**Greasy Rings and Arginines: Fitting a Nanobody to a Bacterial Crystallin**

Our target is a beta/gamma crystallin from Bosea, and the chemical problem is that its surface asks for two things at once. Phe22, Phe40, Phe41, Trp98 and Ile104 offer greasy, mostly aromatic surface. Threaded among them are Arg38, Arg69 and Arg73, all positively charged, along with strand backbone that can hydrogen bond. A binder has to cover the grease, answer the charge, and do both from one pose.

Target, beta/gamma crystallin: MIKAIYALMLLLAGAQLAQAQFVQPRLNVNAGKATPIRSFFNCQTDAIQAVSGTASHGSISTRQVTQYRCGNRTQRAVVADYTRHPGYRGPDEAFIYWGGNAQIRVHLNVQ

The binder is a nanobody, numbered sequentially along the chain shown, so these are not standard antibody numbers.

Starting binder: EVQLVESGGGVVQPGGSLRLSCVASRIPVLLLYLAWYRQTPGNQRDWLATIEIIGEASYADSVKGRFTVSRDNAKNTVYLQMNSLRPEDTALYYCRDEDFEYWGQGTLVTVSS

The predicted pose of the binder on its target:
Amino acid sequence: MIKAIYALMLLLAGAQLAQAQFVQPRLNVNAGKATPIRSFFNCQTDAIQAVSGTASHGSISTRQVTQYRCGNRTQRAVVADYTRHPGYRGPDEAFIYWGGNAQIRVHLNVQ
Amino acid sequence: EVQLVESGGGVVQPGGSLRLSCVASRIPVLLLYLAWYRQTPGNQRDWLATIEIIGEASYADSVKGRFTVSRDNAKNTVYLQMNSLRPEDTALYYCRDEDFEYWGQGTLVTVSS
Repeated sequence: MIKAIYALMLLLAGAQLAQAQFVQPRLNVNAGKATPIRSFFNCQTDAIQAVSGTASHGSISTRQVTQYRCGNRTQRAVVADYTRHPGYRGPDEAFIYWGGNAQIRVHLNVQ
Repeated sequence: EVQLVESGGGVVQPGGSLRLSCVASRIPVLLLYLAWYRQTPGNQRDWLATIEIIGEASYADSVKGRFTVSRDNAKNTVYLQMNSLRPEDTALYYCRDEDFEYWGQGTLVTVSS
């Protein structure tokens, strides 16, 4: 549903708006491993980001990491990982929610 | 694993401009947290800029107003537009996956008269 030019801003109220077109990334996933989709962090505040997600044929989990980011040797981030349901191969779709209102729709191909 | 390849470096005069490219493979740039860094001999790599998933970029004070990052999702590429170049901008420039999967090989920028 995120097809608006300001898709990030759209998620504020759950409204569907004709805003910025958001490219929906596609990701190949190796079966048998948790696959990191993306990390989330704030370069200005180092605040731990609220991240969650769902998938149709798998699950989304999170883990906190600290690594060199933004010129900061100990920048804190949250990584969202995808894990397929046992035995599943084929297309999947995940939604990652960031900051409570923003979301990313990811098309997965579980190989 | 992501693969990153920088290009676009070269020799320019002070006041000139260059655009660097970072092409990613295997993972869409929209899912990556890519940043630009630079390194001069004998020094640590300095963070320059990071592009966020949702449009806004962050810049180090030393380059704010002169450098701009952008993303082309169709080409799976992130750019660093460098304007008003100075001799102190001479460095090896790197594209980096901030999730620590990979640094690119670097592209050299030389600013000299």

In the starting model, CDR1 and CDR2 supply most of the greasy contacts, and CDR3 brings acids to the arginines. We change the binder, never the target, and compare each mutant with the incumbent, the best design so far. Everything here, structure and effect alike, is computed from how a structure prediction model scores the interface; nothing has been measured.

The first mutant changes three neighbors in CDR3: Glu98→Ser, Asp99→Glu and Phe100→Tyr. In the incumbent, Glu98 packs against target Arg69 and its side chain hydrogen bonds to the backbone of Cys70. Asp99 forms a salt bridge with Arg69 and hydrogen bonds to Ser39. Phe100 has no steady contact. Classification for the triple mutant: predicted affinity-reducing. The incumbent stays. The model no longer settles on one arrangement, so there are no new contacts to read. Losing the negative charge of Glu98 beside Arg69 may contribute, but the three mutations can't be separated.

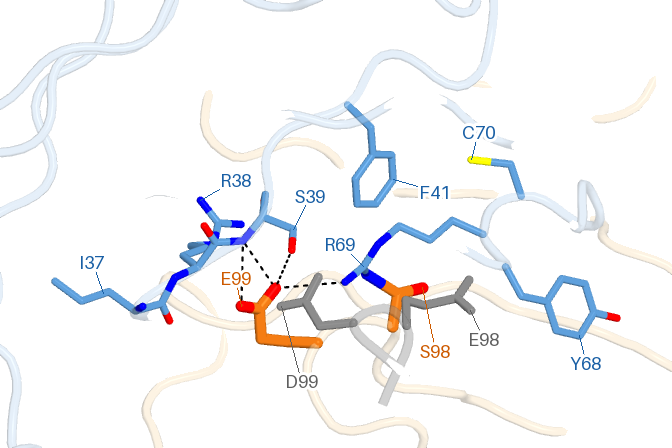
Close-up of Glu98→Ser and Asp99→Glu, with the old side chains in gray, the new ones in orange, and target residues including Arg38, Ser39, Arg69 and Cys70 in blue. The close-ups each come from a single predicted structure, whose polar contacts are dashed; the discussion ignores those that don't recur across predictions.

Next, a single mutation in CDR1, Tyr33→Arg. Tyr33 lies on target Phe40 and Phe41, and its side chain hydrogen bonds to the backbone of Phe41. Binding is evaluated computationally for this mutant, and the mutation is predicted to hurt it. The incumbent holds. The arginine's placement can't be trusted, but the likely problem is plain enough: an aromatic ring gives way to a charged, flexible chain over a greasy patch.

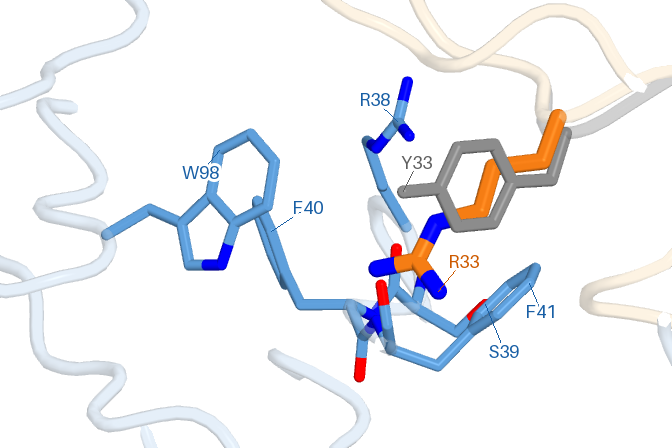
Close-up of Tyr33→Arg, the variant laid onto the earlier design's pose, with target residues including Phe40, Phe41 and Trp98.

The third mutant combines Pro28→Phe in CDR1 with Asp99→Ser and Phe100→Ile in CDR3. Pro28 packs on target Pro25, Asp99 makes the Arg69 salt bridge and Ser39 hydrogen bonds we have just met, and Phe100 still touches nothing steadily. Think of this combination as a predicted downgrade to binding, so the incumbent remains. Again the modelled interface is too uncertain to interpret. Serine can't replace aspartate's charge, which is a reasonable suspect, though not an isolated one.

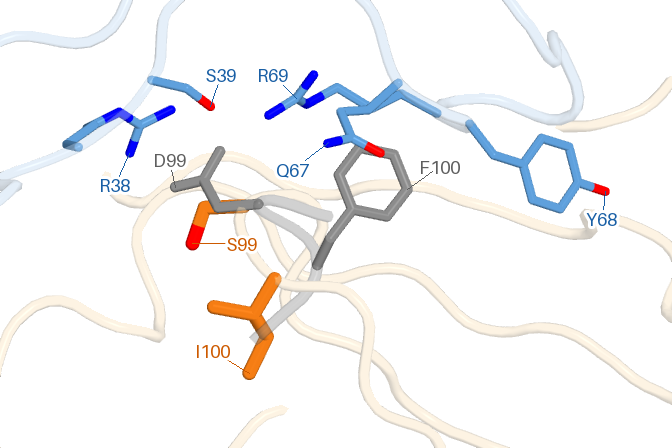
Close-up of Asp99→Ser and Phe100→Ile, the variant laid onto the earlier design's pose, with target residues including Arg38, Ser39 and Arg69.

Now CDR2, and a single mutation, Ile54→Asp. Ile54 packs its greasy side chain against target Trp98. The computed effect on binding is unfavorable, and the incumbent is unchanged. No dependable position emerges for the new aspartate. Since this mutation stands alone, the inference is fairly direct: a charged acid is a poor substitute for grease beside a tryptophan.

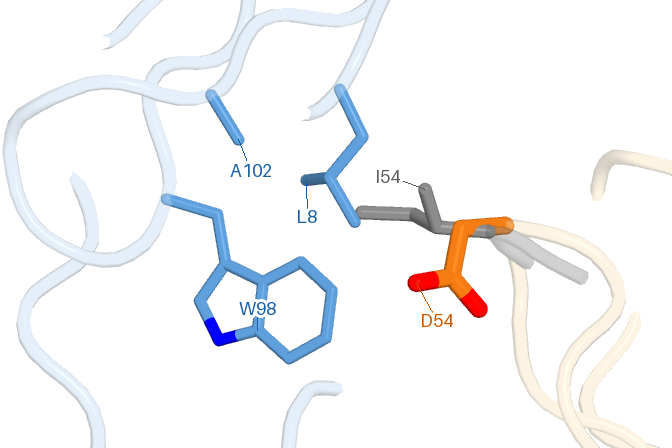
Close-up of Ile54→Asp, the variant laid onto the earlier design's pose, with target residues Leu8, Trp98 and Ala102.

The next mutant carries four mutations: Val29→Gly and Leu31→Pro in CDR1, Glu52→Ala in CDR2, and Asp99→Glu in CDR3. Val29 makes no steady contact. Leu31 only grazes target Arg38 and Ile104, and Glu52 only grazes Phe41. Asp99 is the busy one, with its Arg69 salt bridge and Ser39 hydrogen bonds. Classification: predicted affinity-enhancing, by a large margin. This mutant becomes the incumbent.

The binder shifts on the target. Glu99 now pairs with Arg38 instead of Arg69, while its side chain hydrogen bonds to the backbone of Ser39 and its own backbone hydrogen bonds to Arg69. Gly29, Pro31 and Ala52 make no steady contact. Elsewhere, Pro28 gains Val23, Leu32 gains Ile104 and Tyr33 gains Trp98, while Leu30 loses Phe22, Ile53 loses Trp98 and Glu98 loses its packing on Arg69. Glutamate's extra length may help it reach Arg38, but the same Asp99→Glu mutation sat in our first, losing mutant, so the credit belongs to the group.

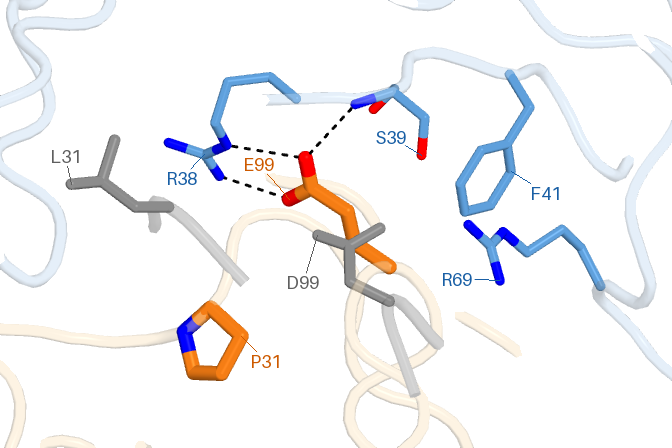
Close-up of Asp99→Glu and Leu31→Pro, the old binder laid onto the new pose, with target residues Arg38, Ser39, Phe41 and Arg69.

On this new incumbent we try Leu32→Val and Tyr33→Asp in CDR1, Ala57→Met in CDR2, and Glu98→Tyr in CDR3. Leu32 packs on target Arg38, Phe40 and Ile104. Tyr33 covers Phe40, Phe41 and Trp98 and hydrogen bonds to the backbone of Phe41. Ala57 lightly touches Gln44. Glu98 packs on Phe41, and hydrogen bonds to Arg69 through its backbone and to the backbone of Cys70 through its side chain. The quadruple mutant is predicted to hurt binding badly, and the incumbent stays. The model offers no reliable interface. Replacing Tyr33 with an acid removes an aromatic ring from a greasy patch, a plausible part of the damage, but only a part we can guess at.

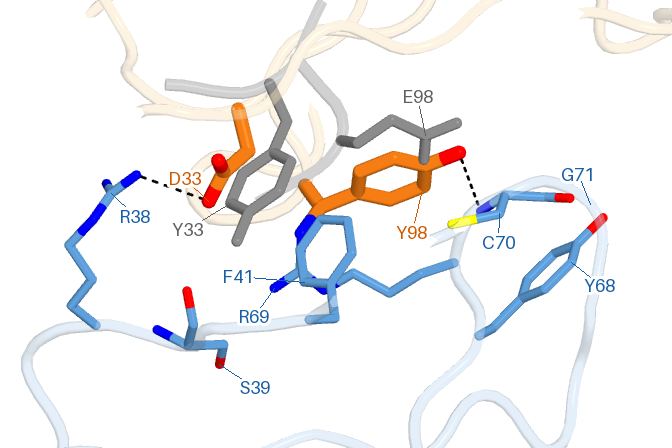
Close-up of Glu98→Tyr and Tyr33→Asp, with target residues including Arg38, Phe41, Arg69 and Cys70.

A single mutation follows, Phe100→Arg in CDR3. Since the pose shifted, Phe100 has been packing on target Arg38. Think of this one as a large predicted downgrade to binding; the incumbent keeps its place. The mutant is modelled in a different pose, with Arg100 against Pro36. Placing one positive charge near another is a likely cost in this background.

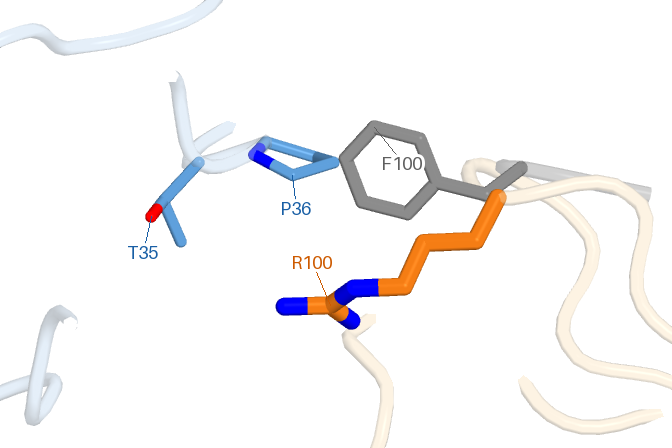
Close-up of Phe100→Arg, the old binder laid onto the new pose, with target residues Thr35 and Pro36.

Four mutations again: Pro28→Leu and Tyr33→Leu in CDR1, with Ile53→Tyr and Ser58→Val in CDR2. Pro28 packs on target Val23 and Gln24, Tyr33 holds its aromatic patch and the Phe41 backbone, and Ile53 packs on Phe22. Ser58 packs on Cys43 and Gln44, with its side chain hydrogen bonding to the backbone of Gln44. The computed effect is strongly unfavorable, so nothing carries forward. No trustworthy contacts replace the old ones. Leucine and valine are greasy but can't make the side-chain hydrogen bonds that Tyr33 and Ser58 make, which may account for some of the loss.

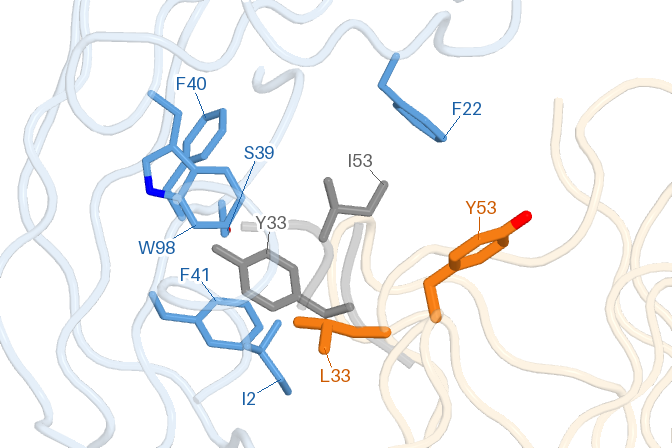
Close-up of Tyr33→Leu and Ile53→Tyr, with target residues including Phe22, Phe40, Phe41 and Trp98.

Now a very small change in CDR1, Leu30→Ile. The two side chains have the same atoms, branched differently, and Leu30 only brushes target Gln24. Classification: predicted affinity-enhancing, and this mutant becomes the incumbent. Residue 30 now makes a backbone hydrogen bond to Gln24, and Glu98 regains its packing on Arg69. There are costs: Ile27 loses Pro25, Pro28 loses Val23, and the binder's Arg96 sits near Arg69, like charge to like. With size and greasiness unchanged, the added hydrogen bond is a reasonable candidate for the gain.

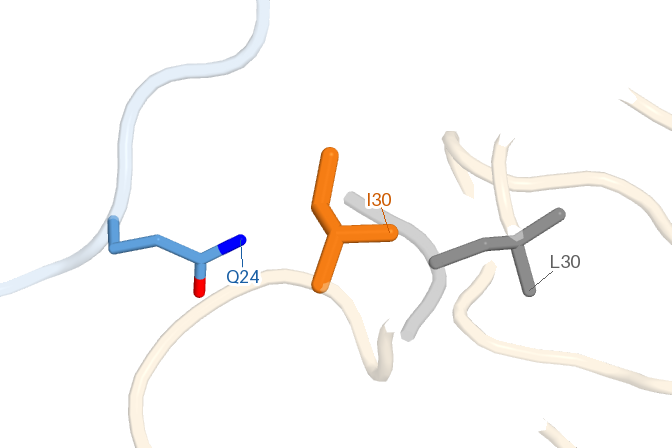
Close-up of Leu30→Ile, with target residue Gln24.

In CDR2 we take Thr50→Leu. Thr50 packs on target Cys43. The mutation is evaluated computationally and predicted to hurt binding, by a large margin; the incumbent stays. Leu50 makes only a glancing contact with Phe41, the pose shifts, and Ile53 loses Phe22. Perhaps the larger leucine simply doesn't fit where threonine did.

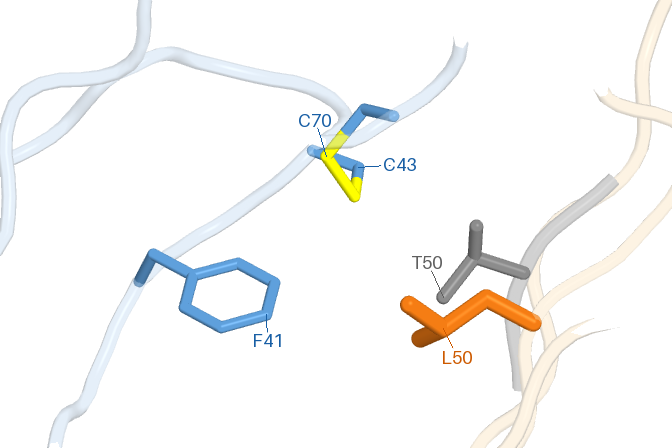
Close-up of Thr50→Leu, with target residues Phe41, Cys43 and Cys70.

Another small step in CDR2 is Ile53→Val, which trims one carbon from a side chain that packs on target Phe22. Think of it as a predicted downgrade to binding, so the incumbent survives. Yet Val53 keeps Phe22 and adds Trp98. The contacts alone would not have told us to expect a loss, and they don't explain it.

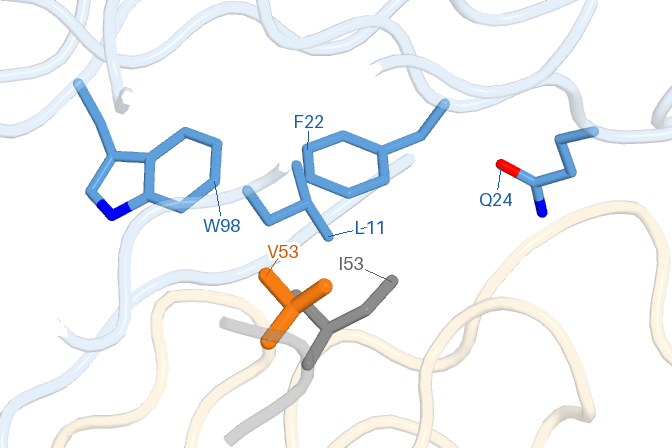
Close-up of Ile53→Val, with target residues Leu11, Phe22, Gln24 and Trp98.

Three mutations next: Leu32→Pro in CDR1, with Thr50→Ser and Ala57→Ile in CDR2. Leu32 packs on target Arg38 and Phe40, Thr50 on Cys43, and Ala57 lightly touches Gln44. The computed effect on binding is heavily unfavorable, and the incumbent is untouched. The modelled interface loses its certainty. Proline is rigid and smaller than leucine, so it may disturb CDR1, but the other two mutations share the blame.

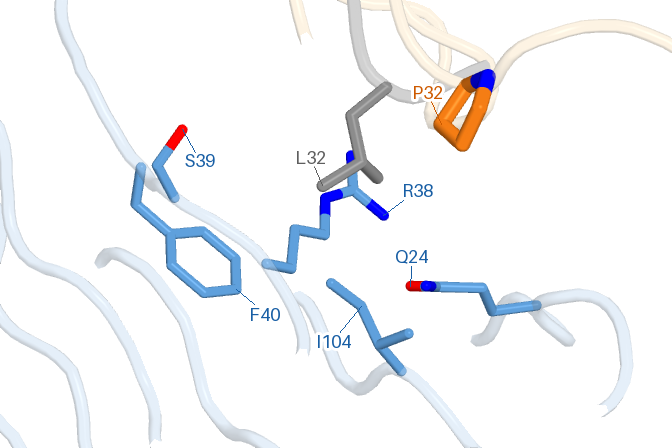
Close-up of Leu32→Pro, with target residues including Arg38, Phe40 and Ile104.

We return to Tyr33→Arg, now joined by Ile53→Leu in CDR2 and Phe100→Pro in CDR3. Tyr33 still covers Phe40, Phe41 and Trp98 and reaches the Phe41 backbone, Ile53 packs on Phe22, and Phe100 packs on Arg38. Classification: predicted affinity-reducing, strongly so. The incumbent stands. No clear set of contacts emerges. Loss of the Tyr33 ring is again a sensible suspect, since arginine alone was also predicted to hurt there.

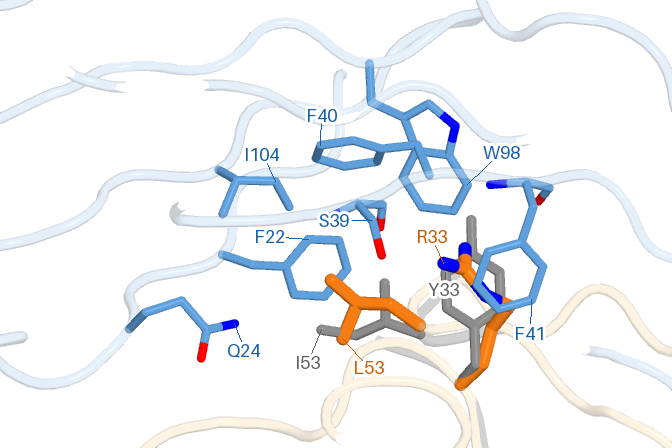
Close-up of Tyr33→Arg and Ile53→Leu, the variant laid onto the earlier design's pose, with target residues including Phe22, Phe40, Phe41 and Trp98.

Now two mutations we have met singly come back together with a third: Ile53→Val in CDR2, and Phe100→Arg and Glu101→Asp in CDR3. Ile53 packs on target Phe22, Phe100 packs on Arg38, and Glu101 packs on Arg69 and forms a salt bridge with it. The combination is predicted to help binding, and it becomes the incumbent. Val53 touches both Phe22 and Trp98. Arg100 sits close to Arg38, like charge to like, and Asp101 loses the salt bridge. Arg96 no longer crowds Arg69. On paper that is a mixed ledger, and the contacts don't account for the gain. Whatever helps seems to depend on the combination or on the changed background.

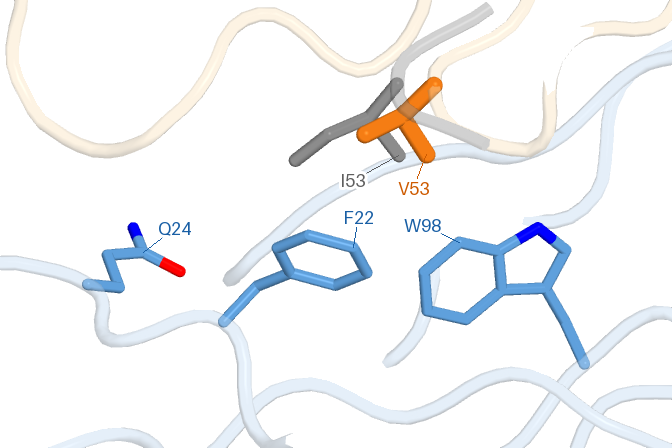
Close-up of Ile53→Val, with target residues Phe22, Gln24 and Trp98.

Back to position 30 in CDR1, with Ile30→Pro. In this incumbent, Ile30 packs on target Phe22 and makes a backbone hydrogen bond to Arg38. Think of the mutation as a large predicted downgrade to binding; the incumbent stays. Pro30 merely skims Val23 and Gln24, the backbone hydrogen bond is gone, Ser58 loses Cys43, and Arg96 is again near Arg69. Losing both the greasy packing and the hydrogen bond is the likely reason.

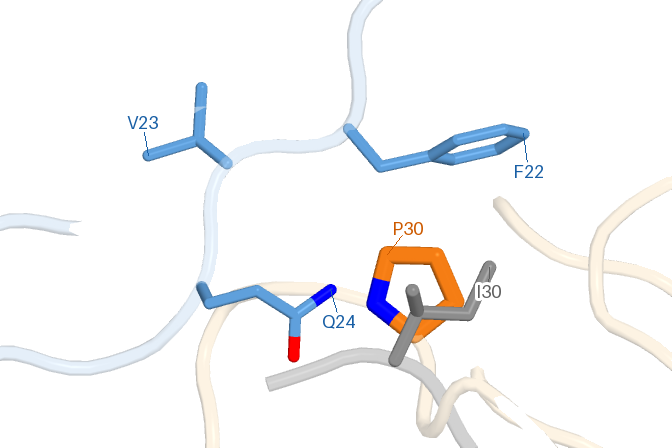
Close-up of Ile30→Pro, with target residues Phe22, Val23 and Gln24.

The same position again, with Ile30→Ala, giving up the same Phe22 packing and Arg38 hydrogen bond for a much smaller side chain. The computed effect on binding is strongly unfavorable, and the incumbent is kept. Ala30 still packs on Phe22, but the pose shifts and the backbone hydrogen bond disappears. Alanine is greasy but small, and probably too small to hold this loop in place.

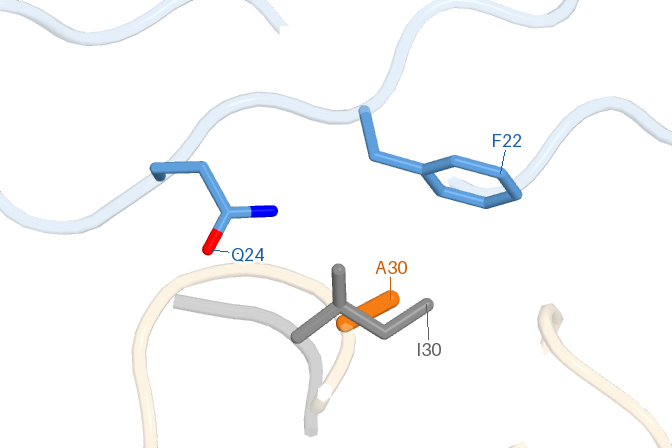
Close-up of Ile30→Ala, with target residues Phe22 and Gln24.

That was the last mutant, so the overall best is the incumbent from the Ile53→Val, Phe100→Arg, Glu101→Asp combination, which also carries the earlier gains. It is predicted to bind far better than the starting design, with a confidently modelled interface.

Final binder: EVQLVESGGGVVQPGGSLRLSCVASRIPGIPLYLAWYRQTPGNQRDWLATIAVIGEASYADSVKGRFTVSRDNAKNTVYLQMNSLRPEDTALYYCRDEERDYWGQGTLVTVSS

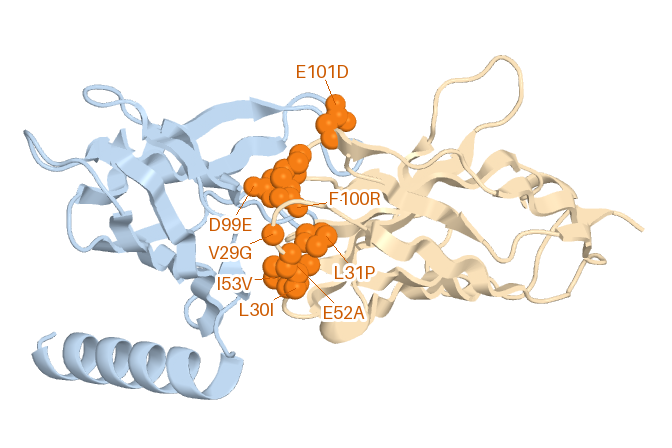
The whole final complex, target in pale blue and binder in pale orange, with the side chains that differ from the start shown as orange spheres.

So what does this target want from a binder? In CDR1, the predictions favor an aromatic residue with a hydrogen-bonding group at position 33, over target Phe40 and Phe41. Arginine alone was predicted to hurt, and arginine, aspartate and leucine all appeared in losing combinations. Position 30 favors isoleucine over leucine, proline and alanine, each compared singly: a branched, greasy side chain on Phe22, with a backbone hydrogen bond alongside. Leu32 packs on Arg38, Phe40 and Trp98 and is best left alone, though its replacements were only tried in company.

In CDR2, keep Thr50 small and polar against Cys43; leucine there was costly. Position 53 wants a branched, greasy residue near Phe22 and Trp98, but whether isoleucine or valine is better depends on the rest of the design. Avoid an acid at position 54.

In CDR3, the arginines favor acids. Glu98 works around Arg69 and Cys70, and Glu99 pairs with Arg38, although the evidence for both comes from combinations. Position 100 is a warning against simple rules: arginine looked poor alone and acceptable in a later combination, despite sitting near Arg38. The predictions favor keeping the greasy and acidic anchors, changing little at a time, and testing a mutation again when its background changes.